# Working through a helical minibinder for DinB

The starting design was a 68-residue binder with two helices lying across a loop-rich face of damage-inducible protein DinB, from the Terrabacteria group.

Target sequence (possibly one domain of the protein): MSTPPMLRQMRHDVWATEKLIDHCRKLTNEQLALTVPGTYGSIRATLVHIVAADERYLRRFMQMPEPVMDEDTNGEATLDEIAKHLQHVNDGVEKLFSGTNLDPDRVIRDARRRNPADPPMLITSWVLLNQFAHHGSDHRAQIGTILGAHGVETADIDVWAYGSELDAVKEETKSRVPA

Starting binder: SMERKIRLIEHVIEKFEEQAGFLFADLIRDLKESSGGEDAKEIYEQFLEDLEMEYEYALAMIKFILDL

Co-folded model of the target and the binder:
């Protein structure tokens, strides 16, 4: 059975965020607080947001009592805390695809809300799956923007880099096949 | 640190209490508008599902914070 395309996208999201966290380990607390107008917030807050959102998408999709990183205290989050939650995300992604085939058209009910007047949400599964990958890429690009604006090296975390690491992108090596 | 973990757990409890409060308010409102009988049973069963999930989310998060 071939790897589902969506699983590859979600695996890239986890890989890219992990690489970015590792890259950020060499930053000072002052650098982790850097931001640029028009982005989500600081580098630290944006890393928390990526991982917390991934956990929320998985919790909704799996409809299981799974932990979700607390964004309300993101200013205190350590990179180790963020990485711990990212490992939980990775485990959830692999669990999601280890069972029977997913139905991207299944409607999921989420009763959590910010305001008491808001009704429960009905969310079609393909929205959550696609949002997982797109949301992470959008915010990692914002972190790259913040790093670039402050003259700090960025990490190489796009799908091309991921594919190269997996030997799924390589130069053709010409060799003569023995007769 | 344990002090950090306690603050995180306090936030988990606050979020649970908030969501549980919304669910209890929903239950009362929906029952007042219900036709009784089977409609009321369905309202209660959905409420119970939602509340049990919120309770289990809180427990899972506390367990995760404490590395249990």
């Amino acid at each position: 059975m071939s790897t589902p395309p969506m699983l590859r996208q979600m695996r890239h999201d986890v890989w890219a965020t992990e690489k970015l966290i590792d890259h950020c380990r060499k930053l000072t607390n002052e650098q982790l607080a850097l931001t640029v107008p028009g982005t989500y917030g600081s580098i630290r807050a944006t890393l928390v947001h990526i991982v917390a959102a991934d956990e929320r998408y998985l919790r909704r999709f799996m409809q299981m009592p799974e932990p979700v990183m607390d964004e309300d205290t993101n200013g205190e989050a350590t990179l180790d805390e963020i990485a711990k939650h990212l490992q939980h995300v990775n485990d959830g992604v692999e669990k999601l695809f280890s069972g029977t085939n997913l139905d991207p058209d299944r409607v999921i009910r989420d009763a959590r809300r910010r305001n008491p007047a808001d009704p429960p949400m009905l969310i079609t599964s393909w929205v959550l799956l696609n949002q997982f990958a797109h949301h992470g890429s959008d915010h990692r690009a914002q972190i790259g923007t913040i790093l670039g604006a402050h003259g700090v090296e960025t990490a190489d975390i796009d799908v091309w880099a991921y594919g190269s690491e997996l030997d799924a992108v390589k130069e053709e090596t010409k060799s003569r096949v023995p007769a | 640190s344990m002090e950090r973990k306690i603050r995180l757990i306090e936030h988990v409890i606050e979020k649970f209490e908030e969501q549980a409060g919304f669910l209890f308010a929903d239950l009362i409102r929906d029952l007042k508008e219900s036709s009784g009988g089977e409609d009321a049973k369905e309202i209660y069963e959905q409420f119970l599902e939602d509340l049990e999930m919120e309770y289990e989310y809180a427990l899972a998060m506390i367990k995760f914070i404490l590395d249990l």

Along helix 1, the binder's R4, R7 and K15 formed salt bridges to a target patch comprising D72, E76 and E81, while Q19, F22 and D26 met the target's R112–P116 loop. On helix 2, D50 and E54 paired with target R109 and R112. The binder's M53, E56, Y57 and A60 surrounded target P65, with M61 and F64 continuing toward target P67 and H85.

Every structure and outcome here was computed from a prediction of the interface, and none was measured. Each variant was built on the best design so far, the incumbent, and compared with it.

## F to I at position 22, Y to V at position 57

Given I22 and V57, the model would expect greatly diminished binding. The binder's F22 had lain along target R113–P116, and Y57 against target R59 and P65. Both aromatic rings became smaller branched groups at once, which may have cost too much contact. No reliable complex emerged to check this, and the starting design remained the incumbent.

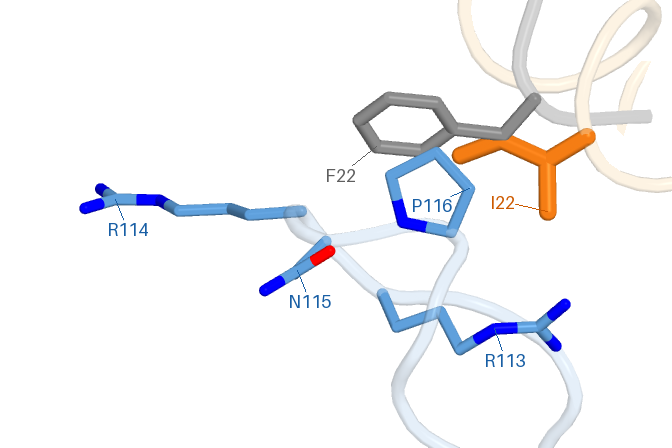
F to I at position 22 is shown near target R113–P116, with the old side chain gray, the new one orange and target residues blue. Only one of the repeated predictions is pictured each time, with dashes for its possible hydrogen bonds; the text counts only contacts that most of the models share.

## K to H at position 15, D to E at position 50

This pair was likely a major setback. The binder's K15 had formed a salt bridge with target D72, which a mostly neutral histidine would struggle to reproduce. E50 kept the charge that D50 had offered target R109 but changed its reach. With the placement uncertain, neither explanation could be confirmed.

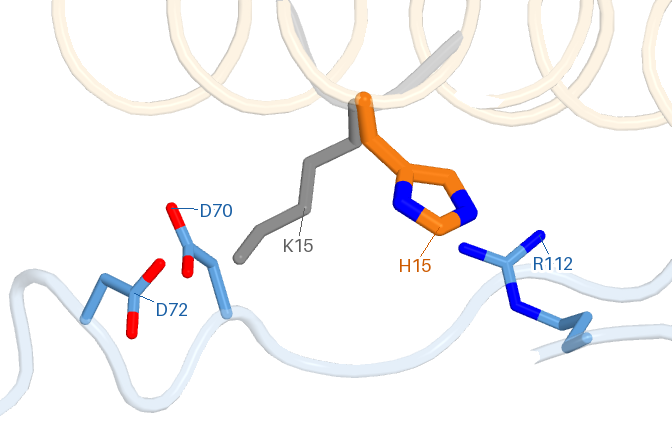
K to H at position 15 is overlaid on the earlier pose beside target D70, D72 and R112.

## K to H at position 15, F to D at position 64

In the H15 and D64 variant, the binder's predicted hold was far weaker. No dependable pose came back. Besides giving up the lysine again, it put a small acid where F64 had nestled among target P67, K84, H85 and H88. Aspartate offers little packing surface and is costly to shield from water.

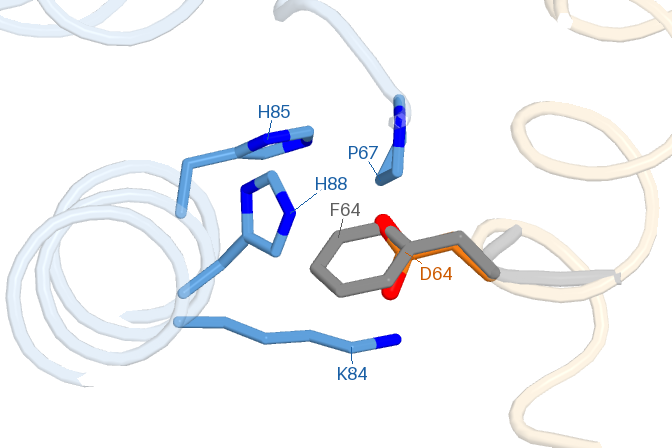
F to D at position 64 is overlaid on the earlier pose among target P67, K84, H85 and H88.

## R to M at position 4, M to F at position 61

With M4 and F61, the model expected much poorer binding and could not settle on a placement. Methionine could not supply the salt bridges from R4 to target E76 and E81. A rigid ring may also have fitted less easily than M61 against target P67, V68 and H85.

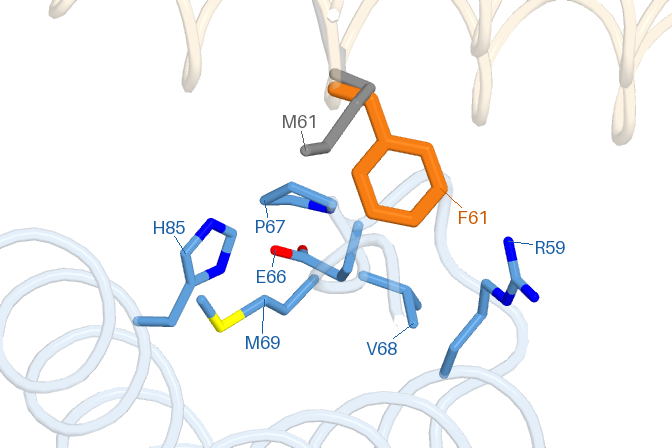
M to F at position 61 is overlaid on the earlier pose near target R59, P67, V68 and H85.

## E to V at position 56, Y to Q at position 57

These replacements were likely a large step backward. Both original residues had rested on target P65, and Y57 also on target R59. Valine is short and favors helices less than glutamate, while glutamine puts a polar amide beside the proline. Either could have mattered, but the predicted arrangement was too uncertain to tell.

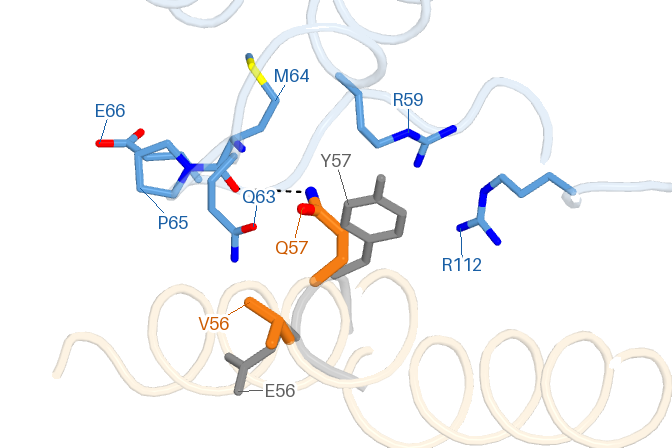
E to V at position 56 and Y to Q at position 57 are shown near target R59, P65 and R112.

## R to Y at position 7, D to Y at position 67

The double tyrosine variant was predicted to hold far less well, and had no trustworthy pose. The binder's R7 had paired with target E76, and D67 with target K84. Neutral rings removed a charge pair at each site, a plausible cause of the drop.

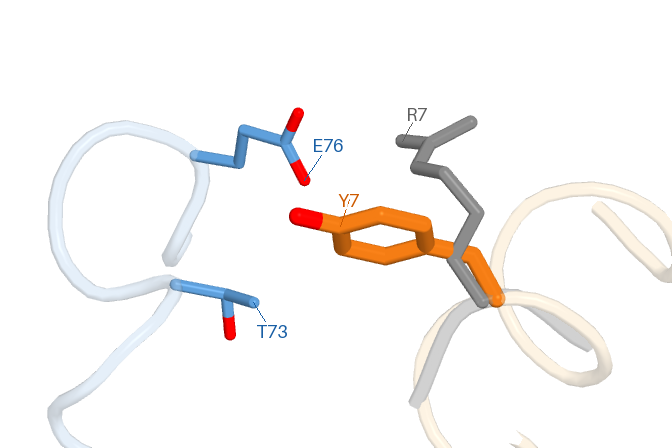
R to Y at position 7 is overlaid on the earlier pose beside target T73 and E76.

## F to I at position 22, Y to N at position 57

Given I22 and N57, the model would expect sharply reduced binding. The rings against target R113–P116 and P65 were again removed together, this time leaving a short polar residue with low helix preference at 57. The binder found no convincing position, so the replacements could not be judged separately.

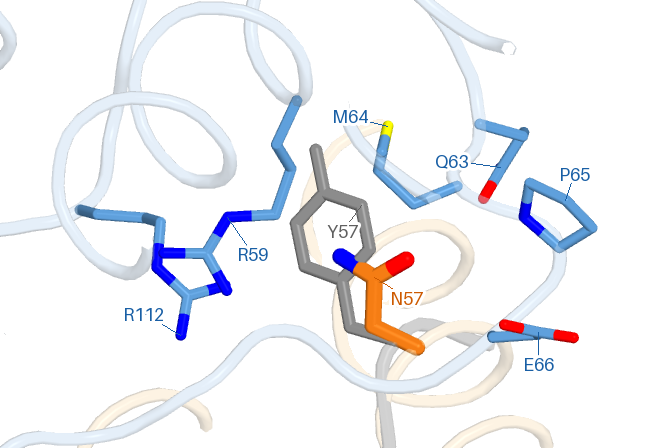
Y to N at position 57 is shown near target R59, P65 and R112.

## D to E at position 26, E to D at position 56

Exchanging these acids was likely a severe setback. D26 had paired with target R113, and E56 had touched target P65. Both charges survived, and only side-chain length changed. The old contacts did not explain so large a fall, and no reliable new pose was available.

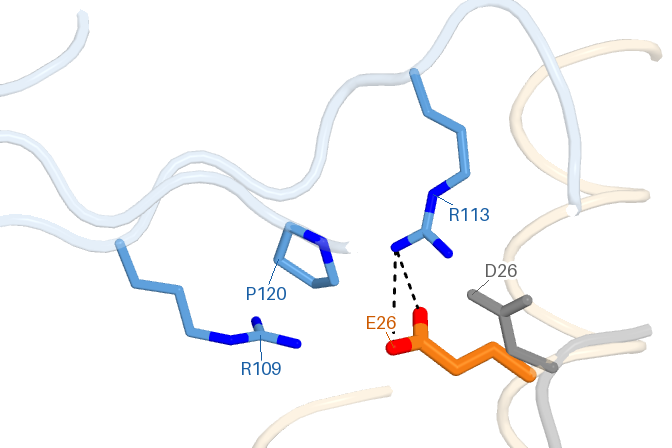
D to E at position 26 is shown near target R109, R113 and P120.

## H to K at position 11, E to Q at position 49

In the K11 and Q49 variant, the binder's predicted hold was stronger. H11 had simply rested on target T73, whereas K11 lay against target D70 and D72 and formed a salt bridge with D72. A long, positive side chain plausibly suited this acidic loop. The binder's R4 also gained a hydrogen bond to target T73, and L8 met target D70.

Position 49 made no consistent target contact before or after, although an indirect contribution remained possible. Both replacements entered the new incumbent.

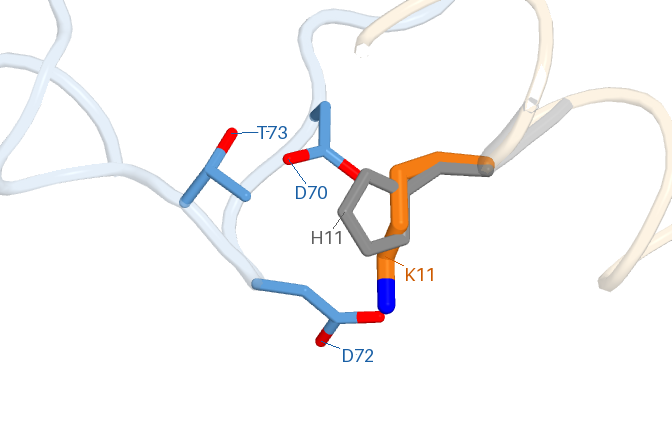
H to K at position 11 is shown beside target D70, D72 and T73.

## D to N at position 26, E to R at position 54

With N26 and R54, the model expected far weaker binding than the incumbent's. The salt bridges to target R113 and R112 both disappeared. N26 only grazed target P116 and A117, while R54 hydrogen-bonded to the target R113 backbone, which Q19 and F22 no longer did. New contacts, including binder E18 with target R114, apparently could not offset making the binder more positive beside an arginine-rich loop.

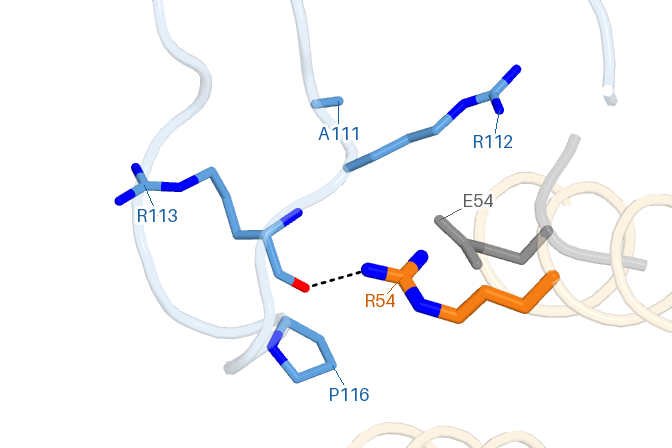
E to R at position 54 is shown near target A111, R112, R113 and P116.

## Y to W at position 57, A to Y at position 60

The larger residues were likely a substantial setback. In the incumbent, Y57 touched target R59 and R112, but W57 kept only R112. Y60 leaned on target P65, which A60 had merely brushed, while the binder's M53 lost that proline and R4 lost its hydrogen bond to target T73. The extra bulk may have displaced useful contacts.

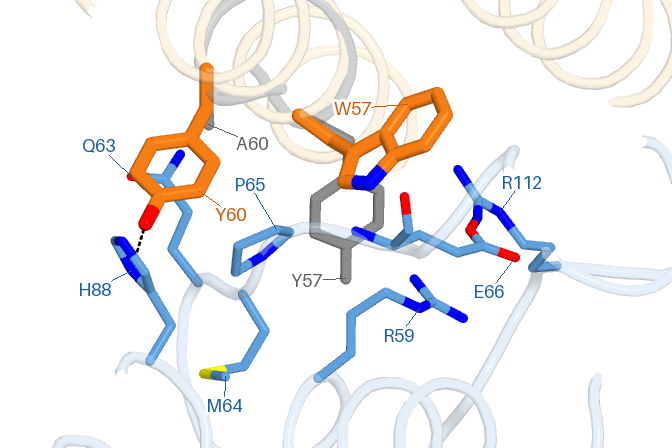
Y to W at position 57 and A to Y at position 60 are shown near target R59, P65 and R112.

## R to A at position 7, Y to F at position 57

The A7 and F57 variant had a much weaker computed hold and no well-defined placement. Alanine removed the salt bridge to target E76, while phenylalanine removed only the hydroxyl from the ring beside target R59 and R112. The lost charge seemed the likelier cause, though it was never tested alone.

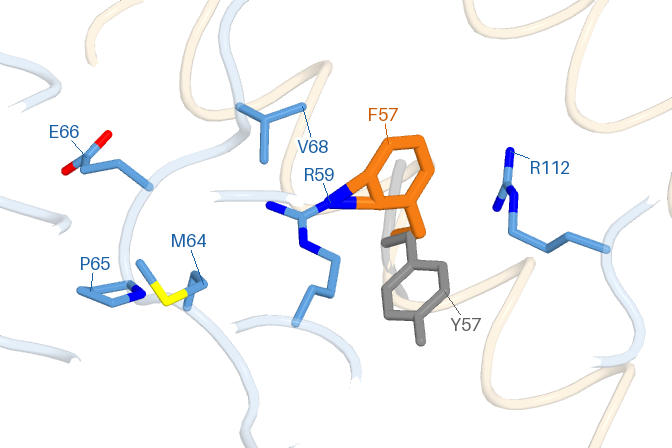
Y to F at position 57 is shown near target R59, P65 and R112.

## F to R at position 22, D to W at position 50

Given R22 and W50, the model would expect diminished binding. Of the target R113–P116 stretch that F22 had covered, R22 touched only P116. W50 made no lasting contact, giving up the salt bridge to target R109, and the binder's Q19 lost target R112 and R113. Adding a positive charge and removing a negative one probably suited this basic surface poorly.

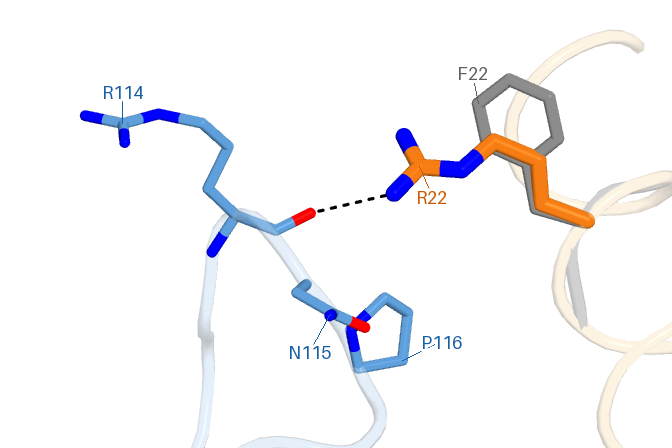
F to R at position 22 is shown near target R114, N115 and P116, with the old binder overlaid on the new pose.

## K to Q at position 15, Y to Q at position 57

The two glutamines were likely a major loss. K15 only skimmed target D72 and R112 in this incumbent, though its charge may still have helped near the acidic loop. Q57 replaced the ring against target R59 and R112 with an amide. Without a credible pose, the cause stayed unresolved.

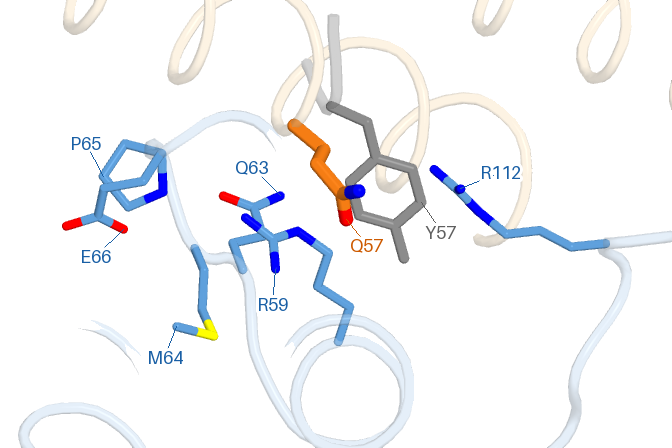
Y to Q at position 57 is shown near target R59, P65 and R112.

## F to I at position 22, M to E at position 61

In the I22 and E61 variant, the binder was predicted to hold more tightly. M61 had rested on target P67 and V68. E61 kept P67 and added a salt bridge to target R59, suggesting that this site could use both a carbon chain and a charged tip. I22 retained target R113 and P116 but lost the backbone hydrogen bond to R113.

Elsewhere, the binder's K15 paired with target D70, although M53 left target P65 and R29 came near the like charge of target R113. I22 had appeared in two poorer variants, so its partners or background evidently mattered. Both replacements were carried forward.

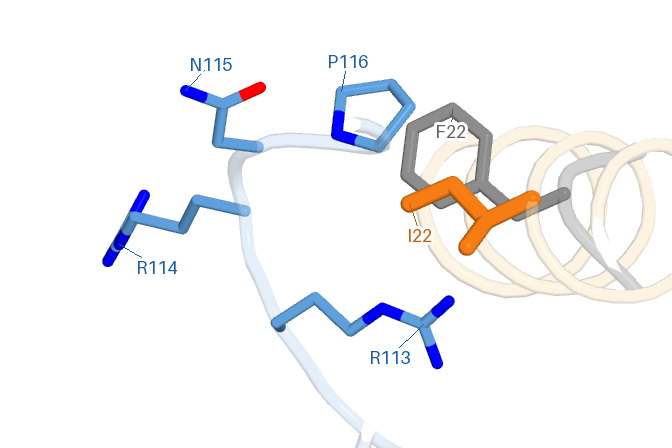
F to I at position 22 is shown beside target R113, R114, N115 and P116.

## L to E at position 23, D to S at position 26

With E23 and S26, the model expected weaker binding. Position 23 only brushed target A111 in either form. S26 touched target R113 and hydrogen-bonded to the target P116 backbone, but could not keep the salt bridge. The binder's D30 took over pairing with R113, while E54 lost its packing on target R112. This rearrangement seemed an incomplete substitute for D26.

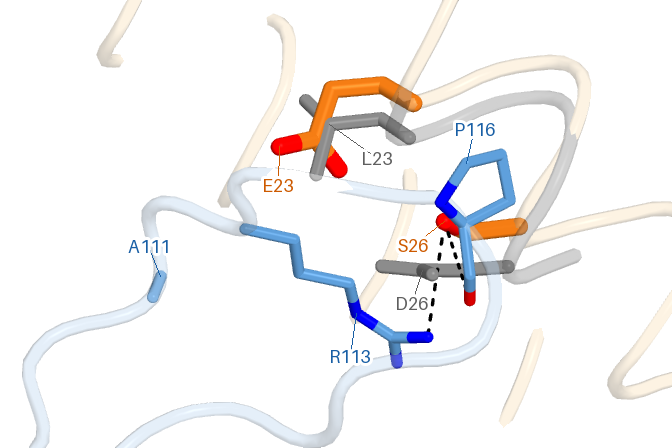
L to E at position 23 and D to S at position 26 are shown near target A111, R113 and P116.

## R to L at position 4, F to L at position 64

The leucine pair was likely a large setback, with no reliable docking arrangement. L4 could not reproduce the salt bridges to target E76 and E81 or the hydrogen bond to target T73. L64 stayed hydrophobic but lacked the flat ring that had fitted among target P67, K84, H85 and H88.

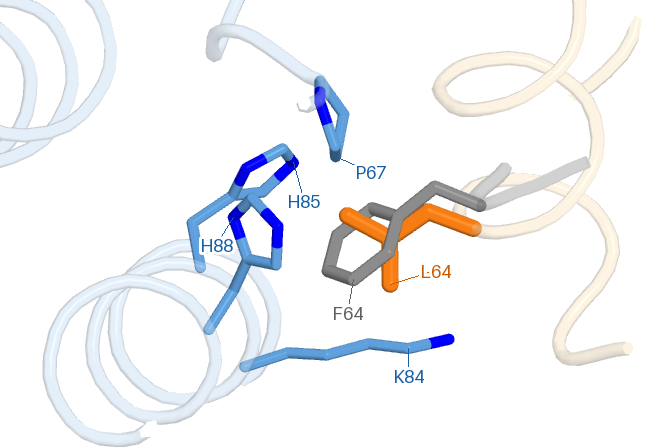
F to L at position 64 is shown among target P67, K84, H85 and H88.

## E to L at position 56, Y to V at position 57

In the L56 and V57 variant, the binder's predicted hold was stronger. L56 met target P65 as E56 had, but with a wholly nonpolar side chain. V57 kept target R59 and P65 while giving up R112. The binder's M53 gained target M64 and P65, although A60 lost its contacts, and the backbone hydrogen bond to target K84 passed from F64 to D67.

A compact hydrophobic cluster around the proline was a plausible explanation. V57 had fared badly with I22 in the starting background, so its value seemed to depend on other residues, perhaps L56 or E61. This variant became the incumbent.

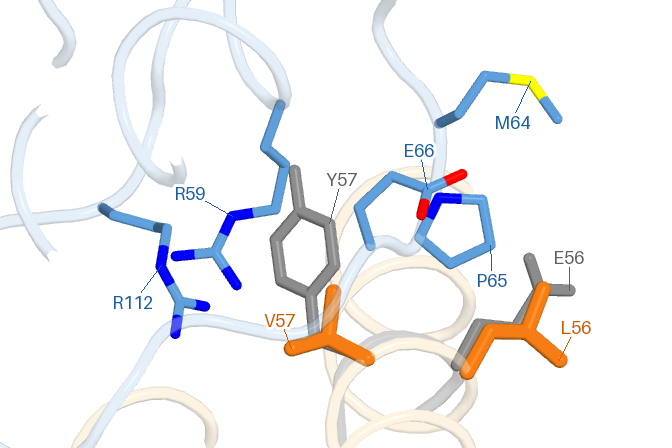
E to L at position 56 and Y to V at position 57 are shown near target R59, M64 and P65.

## The resulting design

The best design carried K11, I22, Q49, L56, V57 and E61. It had a confidently modelled interface and was predicted to bind far better than the start.

Final binder: SMERKIRLIEKVIEKFEEQAGILFADLIRDLKESSGGEDAKEIYEQFLQDLEMEYLVALAEIKFILDL

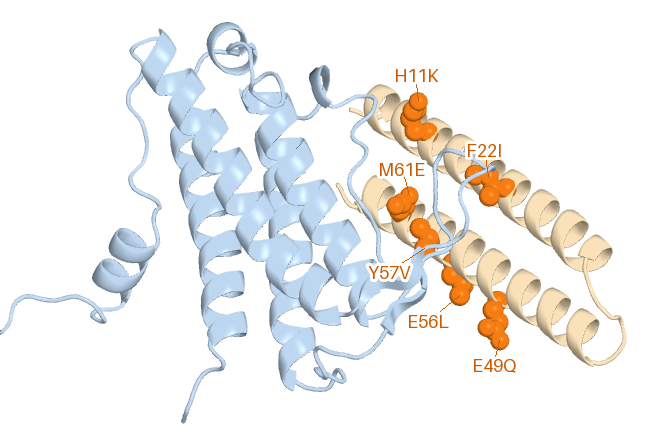
The final complex is shown with the target pale blue, the binder pale orange and the side chains changed from the start as orange spheres.

## What this target wants from a binder

The predictions favored matching charge region by region. Long positive side chains at binder positions 4, 7, 11 and 15 suited the target's D70, D72, E76 and E81. Acids at binder positions 26, 50, 54 and 61 suited target R113, R109, R112 and R59, respectively.

They also favored nonpolar packing on the target's prolines: binder M53, L56 and V57 around P65, I22 against P116, and the F64 ring between P67 and the K84, H85 and H88 surface. The binder's Q19 supplied a hydrogen bond to the target R113 backbone.

The predictions disfavored neutralizing the basic stretch of helix 1, removing acids or adding arginines opposite the target's arginines, replacing F64, and placing polar amides at 57 or extra bulk at 57 and 60. Even lengthening the acids at 26 and 50 went with poorer results. Because every replacement came with a partner, these preferences were inferences about combinations: I22 and V57 failed together at first, yet both ended up in the best design.